# Shaping a minibinder for an ArsR-type helix-turn-helix protein

The target is a bacterial HTH arsR-type domain-containing protein.

Target sequence: MDEMYIDALKALSDPTRLRLFWLVVDAGQRINVAEAMDVIGDTQYNVSRNLKMLHKAGLLTLEKKGKWVYYTLKEQSAPHCQALVNSVKFLPKETFSDVSTRCMMRLSMRVNGECVVGANSEQWLAALEAE

Starting binder: MTKEERKKILREKAEKAEEKAVELLKNGGSKEELREMIDEFEDILNEFPLEIDDEELKILDYFLQELRKQLRKQ

Computed backbone of the complex, before any changes:
């Protein structure tokens, strides 16, 4: 039995981890922990550990750039991981529309494609209230 | 470096950060001091392995939330 396959299924069977995985899939680009926690609306500790679980399961890869820890879909992932990415893409568009909207808002705060705004900033909280 | 050695280093780093945070929150700090402390706590939380007890992480996250709140007041 390939334990990586079981581990990937287990990783996605949690509501928060599914939302985080969907976020990374929908964004189509790397997302750091501060951005992910703002979009999801959860604590740094919870988001960070759930992203690590997705990484350990082979679904995501991570990269540290400066103070930021970025996550993206694992390139050249195993066929079962690719199938799980596709299954998330087949979910109804409105399933995580709140995540998609907040992701666009949060990524618009980048300057020249780089994250410059920390988590739970005054700027982000104000943008969230105007939503 | 072994997992246990890495955990010990991270716990020591966390303890020192908590001591500094208590002092900073008590006495107040500049925006720059608060940002540096926030960066330190975020780094520590991102580095902890999955095997660490949730209670330890929740304490660190509490300090992080308080530091962010203080920064917003500035």
């Amino acid at each position: 039995m390939d334990e990586m396959y079981i581990d990937a299924l287990k990783a996605l069977s949690d509501p928060t981890r599914l939302r985080l995985f969907w976020l990374v899939v929908d964004a189509g680009q790397r997302i750091n922990v501060a951005e992910a926690m703002d979009v999801i609306g959860d604590t740094q500790y919870n988001v960070s550990r759930n992203l690590k679980m997705l990484h350990k399961a082979g679904l995501l890869t991570l990269e540290k750039k400066g103070k930021w820890v970025y996550y993206t879909l694992k390139e050249q992932s195993a066929p079962h991981c690719q199938a799980l990415v596709n299954s998330v893409k087949f979910l109804p568009k409105e399933t995580f529309s709140d995540v998609s909207t907040r992701c666009m808002m949060r990524l618009s705060m980048r300057v020249n494609g780089e994250c410059v705004v920390g988590a739970n900033s005054e700027q982000w909280l104000a943008a969230l209230e105007a939503e | 470096m072994t997992k246990e050695e890495r955990k010990k280093i991270l716990r020591e780093k966390a303890e020192k950060a908590e001591e500094k945070a208590v002092e900073l929150l008590k006495n107040g700090g500049s925006k720059e001091e608060l940002r540096e402390m926030i960066d330190e706590f975020e780094d520590i939380l991102n580095e902890f392995p999955l095997e660490i007890d949730d209670e330890e992480l929740k304490i660190l996250d509490y300090f992080l939330q308080e530091l962010r709140k203080q920064l917003r007041k500035q």

All structures and outcomes here are computed predictions, untested by experiment.

## The binder's third helix and target Gln44

The first variant combines D39E, D61S and R68F. Binder Asp39 forms a salt bridge with target Lys67, and Asp61 hydrogen-bonds to the backbone of target Gln44 and Tyr45. Binder Arg68 lies against target Met37 and Asn120 and hydrogen-bonds to Gln44. With these mutations in place, the binder is predicted to fall far short of the starting design, which remains the current lead. No reliable binding arrangement emerges, and no single mutation can be blamed.

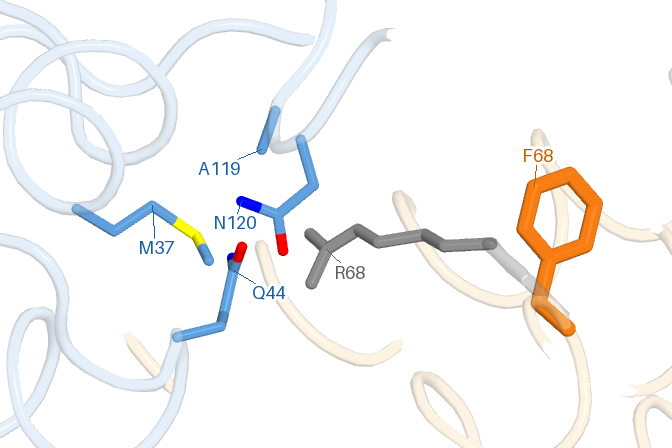
R68F overlaid on the earlier pose near target Met37, Gln44 and Asn120, with the old side chain gray, the new one orange and target residues blue. Here and below, any dashes link polar atoms that lie close in one sampled model; only those that persist from model to model count as bonds in the text.

Next, R68W alone replaces that same arginine. Relative to the current lead, it greatly weakens the predicted association. The binder has no dependable placement, perhaps because a rigid indole cannot reproduce arginine's flexible reach to target Gln44.

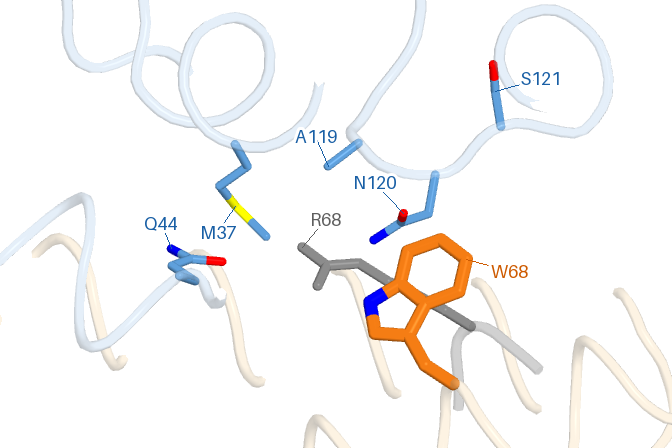
R68W beside target Met37, Gln44, Ala119 and Asn120.

D61K reverses the charge of binder Asp61, which rests against target Thr43 and Tyr45 while bonding to the backbone there. It leaves the modelled hold much looser than the lead's, with no clear docking position. Backbone NH groups at the start of a helix welcome hydrogen-bond acceptors, so lysine is probably a poor partner for this stretch of target.

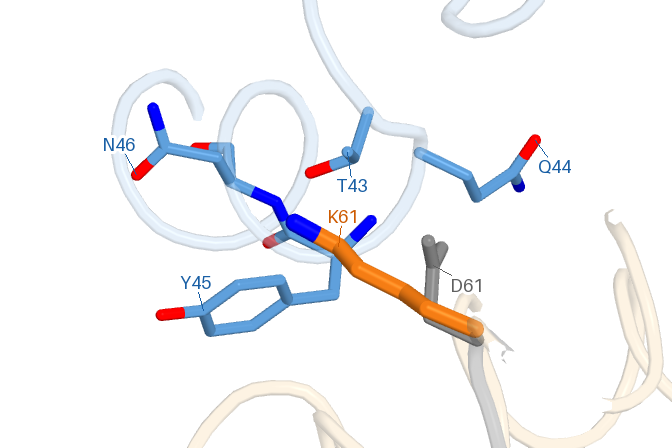
D61K overlaid on the earlier pose near target Thr43, Gln44 and Tyr45.

D61I gives the same aspartate a hydrophobic replacement. When it is applied, contact with the target is expected to weaken sharply. Placement is again uncertain. Isoleucine is neutral, which suggests that lysine's charge is not the whole problem: neither side chain can accept a hydrogen bond.

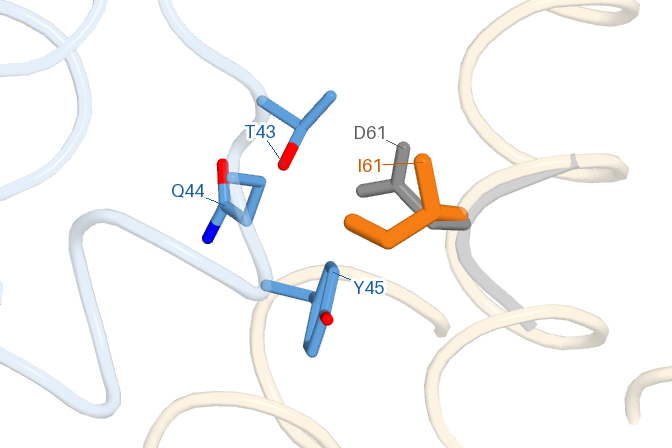
D61I overlaid on the earlier pose beside target Thr43, Gln44 and Tyr45.

## The second helix, its loop and the target's strands

Consider P49V, at the end of the binder's second helix, where proline makes no lasting target contact. It helps predicted binding greatly and becomes the current lead. Val49 nestles against target Lys52, Leu62 and Val69, and its backbone hydrogen-bonds to that lysine. The whole binder shifts: its Lys31 and Arg35 pair with target Glu122, while its Asp39 loses the bridge to target Lys67. Valine plausibly fits a small hydrophobic patch, though removing proline may also free the backbone.

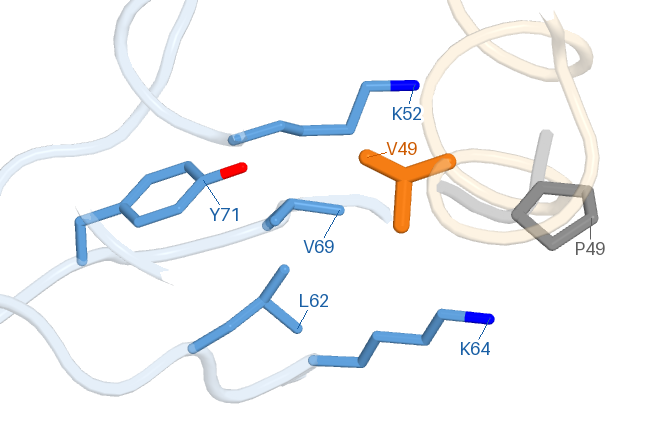
P49V with the old binder overlaid on the new pose, near target Lys52, Leu62 and Val69.

V49Y, I52K and D54W change that valine along with binder Ile52, whose backbone bonds to target Lys52, and binder Asp54, which touches target Arg49. With all three in place, the binder is predicted to underperform the lead by a wide margin. No convincing complex forms. Crowding by the aromatic rings or repulsion from the target's basic residues could be responsible.

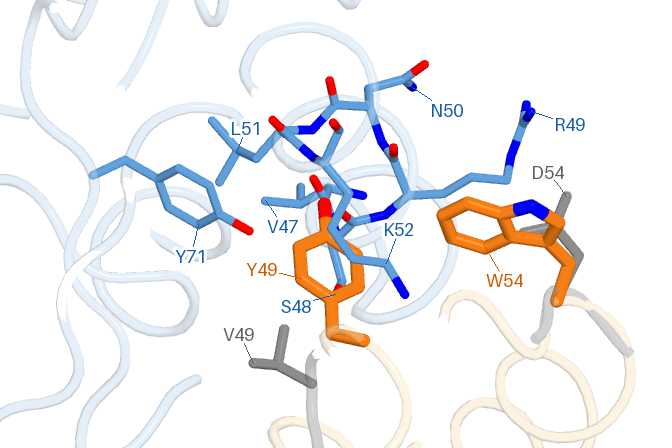
V49Y and D54W overlaid on the earlier pose near target Arg49, Lys52 and Tyr71.

N46E alters binder Asn46, which now hydrogen-bonds to the backbone of target Lys67 and touches target Val69. Relative to the lead, it greatly weakens the computed association, leaving the binder's position unresolved. Asparagine's side chain can donate a hydrogen bond and the longer, charged glutamate cannot, which may matter more than attraction to a nearby lysine.

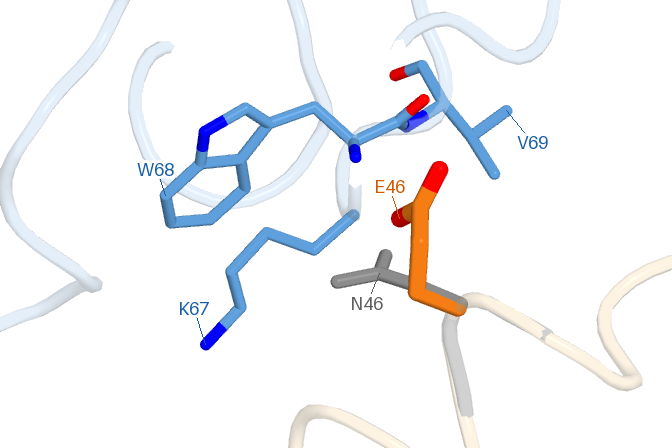
N46E overlaid on the earlier pose beside target Lys67, Trp68 and Val69.

I52E and L57M come together. Binder Ile52 sits in a loop, backbone-bonded to target Lys52, and binder Leu57 lies against target Tyr45, Ser48 and Arg49. The pair leaves the predicted hold much looser. Glu52 gains a salt bridge to target Lys56 but loses the backbone bond, and Met57 keeps only target Tyr45. The new charge pair apparently cannot repay those losses.

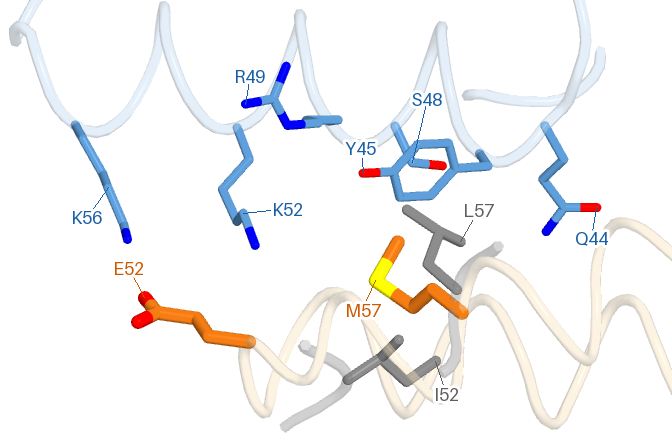
L57M and I52E with target Tyr45, Ser48, Arg49, Lys52 and Lys56.

D39I replaces binder Asp39, which by now only grazes target Lys67. When it is applied, modelled binding weakens sharply. Ile39 finds no stable partner, and salt bridges from binder Lys31 to target Glu122 and binder Asp43 to target Lys67 disappear. The local contact explains little, so the cost may be indirect.

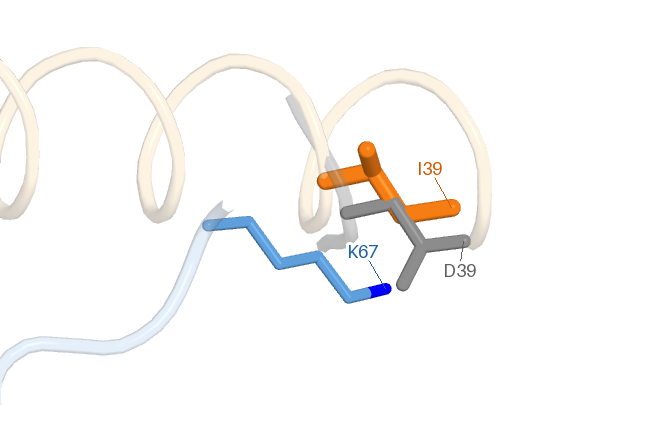
D39I near target Lys67.

## Around target Gln44, Tyr45 and Asn120

Now take L45A with D61S. Binder Leu45 leans on target Gln44, while binder Asp61 bonds to that residue's backbone and touches target Tyr45. The pair helps predicted binding, and both are carried forward. Ala45 only brushes target Gln44, and Ser61 bonds to the backbone of target Tyr45. Binder Gln65 and Arg68 newly reach target Thr43 and Ala119, respectively. Smaller side chains may let the helices settle, with serine keeping the acceptor that lysine and isoleucine lack, but neither mutation earns the credit alone.

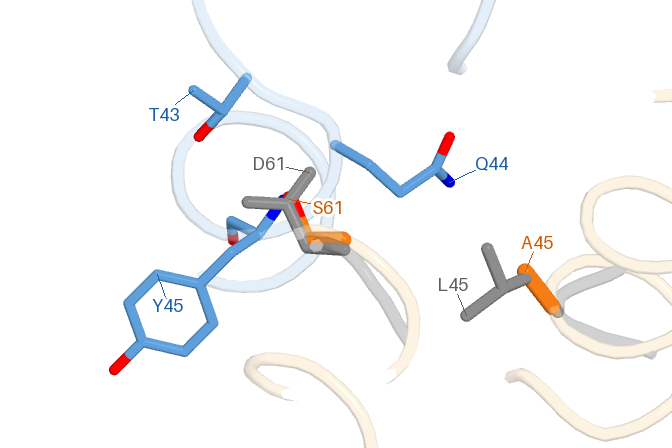
D61S and L45A beside target Thr43, Gln44 and Tyr45.

R68I changes binder Arg68, now resting on target Ala119 and Asn120. With it in place, the binder is expected to underperform the lead. Ile68 retains only target Asn120, so a short, branched side chain may cover this loop less well.

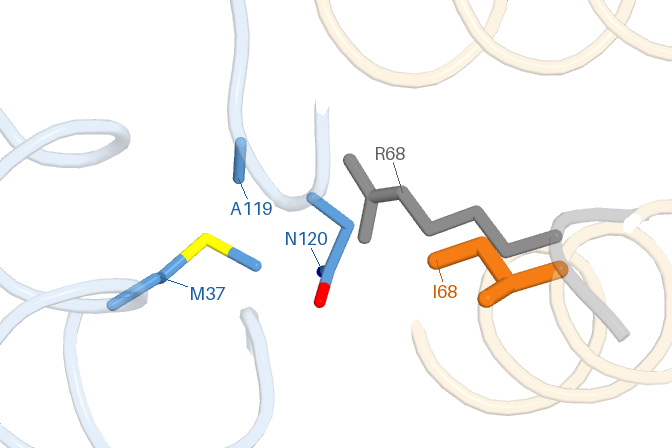
R68I with target Met37, Ala119 and Asn120.

## Across both binding helices

A45K, N46L and E47Q alter consecutive binder residues. Ala45 skims target Gln44, Asn46 bonds to the backbone of target Lys67, and Glu47 uses its own backbone to bond to target Lys64. Relative to the lead, the trio greatly weakens the predicted association, and no trustworthy arrangement results. Losing the asparagine amide would fit the N46E result, although the other mutations could contribute.

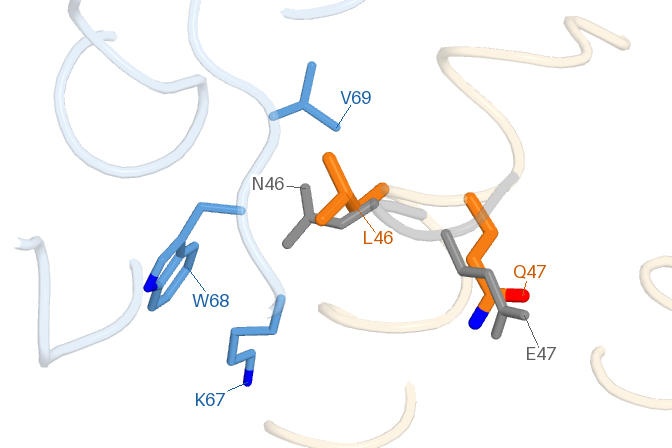
N46L and E47Q overlaid on the earlier pose near target Lys67, Trp68 and Val69.

The next variant carries V49E, K58M and L60N. Binder Val49 sits against target Lys52, Leu62 and Val69, Lys58 against target Tyr45, and Leu60 just within reach of target Gln44. These mutations leave the computed hold far looser. Glu49 hydrogen-bonds to target Ser48 and Tyr71 but gives up Leu62 and the backbone bond to Lys52, while the other two positions keep their partners. Burying a carboxylate may cost more than its new bonds return.

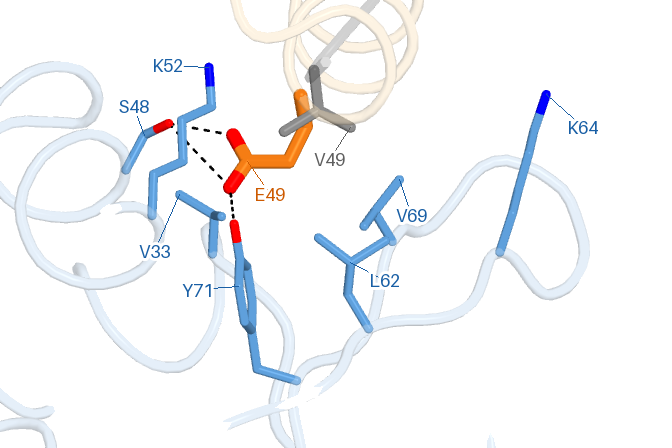
V49E among target Ser48, Lys52, Leu62, Val69 and Tyr71.

D54H, K58L and L64H run along the binder's third helix, where Asp54 forms a salt bridge with target Arg49, Lys58 touches target Tyr45 and Leu64 meets target Gln44. When they are applied, contact is expected to weaken greatly. His54 trades the salt bridge for a hydrogen bond to target Tyr45, Leu58 stays on that ring, and His64 makes only glancing contacts. The lost charge pair is one plausible cause.

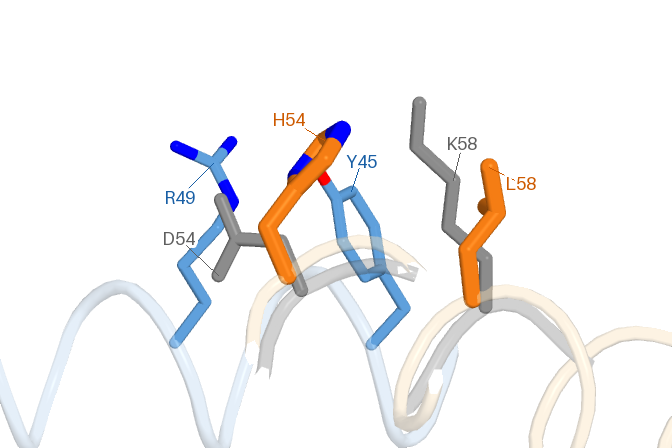
D54H and K58L beside target Tyr45 and Arg49.

Turn to D43L and L64G, which replace binder Asp43, salt-bridged to target Lys67, and the leucine on target Gln44. They make little difference to predicted binding, and the lead stays. Leu43 rests against target Lys67, Gly64 loses touch, and binder Val49 gains contact with target Lys64. Both original side chains may be dispensable, or opposing effects may cancel.

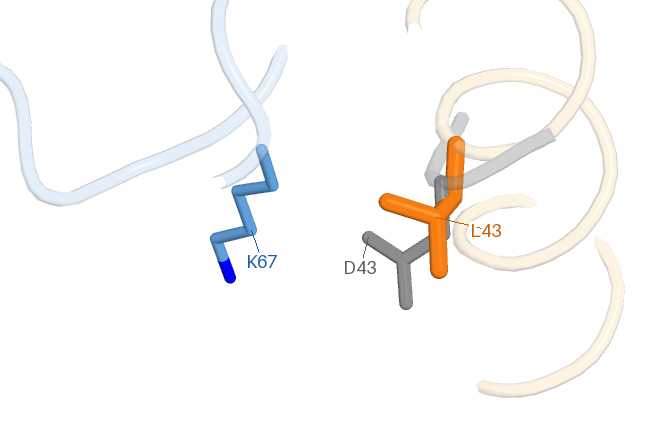
D43L next to target Lys67.

## The target's Asn120 loop and the start of its Gln44 helix

D53T, R68F and L71R arrive together. Binder Asp53 and Leu71 have no persistent target partners, while Arg68 touches target Ala119 and Asn120. With these mutations in place, the binder is predicted to outperform the lead, and it takes over. Arg71 hydrogen-bonds to both backbone and side chain of target Asn120 and lies against target Glu122. Phe68 also touches that asparagine, and Thr53 stays off the interface. Arginine's new bonds are an attractive explanation, though its effect is not isolated. R68F also appears in the first variant, with the opposite outcome, so a group's result says little about each member.

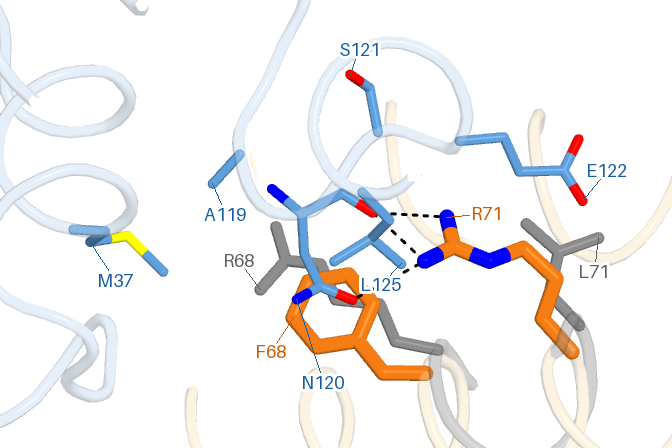
R68F and L71R near target Ala119, Asn120, Ser121 and Glu122.

E42K, E47K and R71K replace that new arginine, binder Glu42, which touches target Gly118 and bonds to the backbone of Ala119, and binder Glu47, backbone-bonded to target Lys64. Relative to the lead, they greatly weaken the modelled association, with no well-defined complex. Lysine cannot accept glutamate's hydrogen bond or copy arginine's forked geometry, and added positive charge may repel the target's lysines.

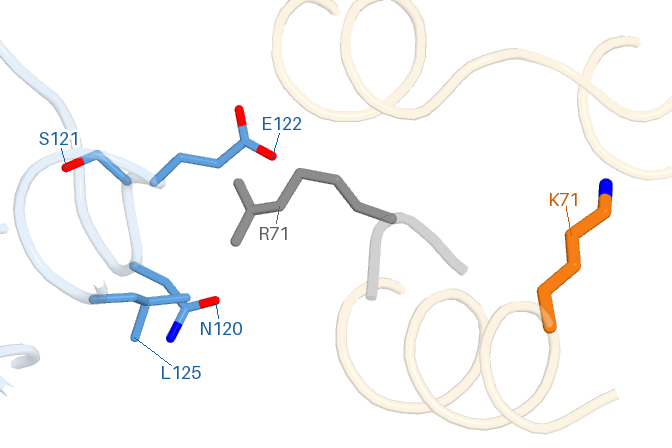
R71K overlaid on the earlier pose near target Asn120, Ser121 and Glu122.

S61D restores aspartate where binder Ser61 touches target Gln44 and bonds to the backbone of target Tyr45. It leaves the predicted hold about as it was, and the lead keeps serine. Asp61 bonds to both target backbones, while binder Asp54 and Leu57 lose contact with target Arg49. Either small acceptor seems to serve, hinting that serine alone does not explain the earlier gain with L45A.

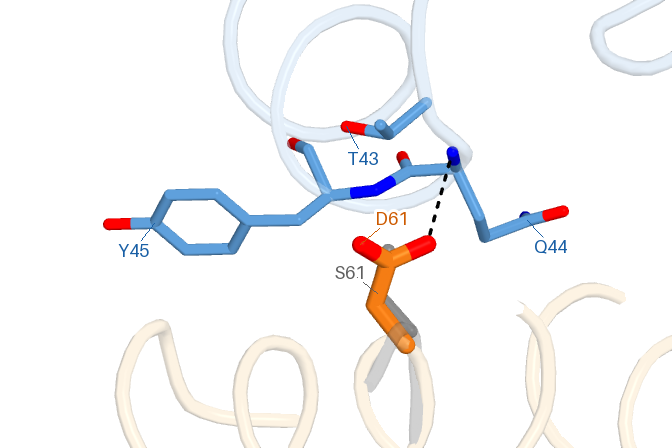
S61D with target Thr43, Gln44 and Tyr45.

## What this target wants from a binder

The best design carries L45A, P49V, D53T, D61S, R68F and L71R, and is predicted to bind far better than the start.

Final binder: MTKEERKKILREKAEKAEEKAVELLKNGGSKEELREMIDEFEDIANEFVLEITDEELKILSYFLQELFKQRRKQ

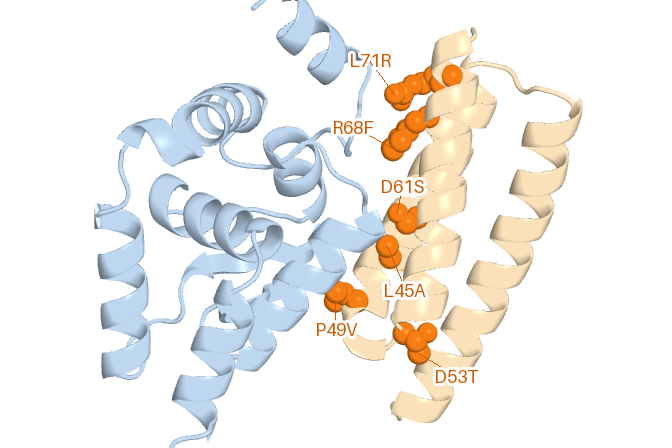
The final complex, with the target pale blue, the binder pale orange and side chains that differ from the start as orange spheres.

The predictions favor a compact hydrophobic residue at binder position 49, with valine meeting target Lys52, Leu62 and Val69. They also favor side chains that pair with the target's backbone: asparagine at 46 for target Lys67, and serine or aspartate at 61 for the helix beginning at target Gln44. Evidence from combined mutations, which is less certain, supports binder Arg71, Phe68 and Glu42 along the target's Asn120 loop, binder Asp54 and Leu57 against target Arg49, and a small residue at binder position 45.

The predictions disfavor lysine or isoleucine at binder position 61, glutamate at 46, isoleucine at 39, and tryptophan or isoleucine in place of Arg68. Variants with a bulky or charged residue at 49, or with added lysines facing the target's basic surface, also fare poorly, though always alongside other mutations. A new salt bridge or hydrogen bond is best judged together with the packing and backbone contacts it displaces.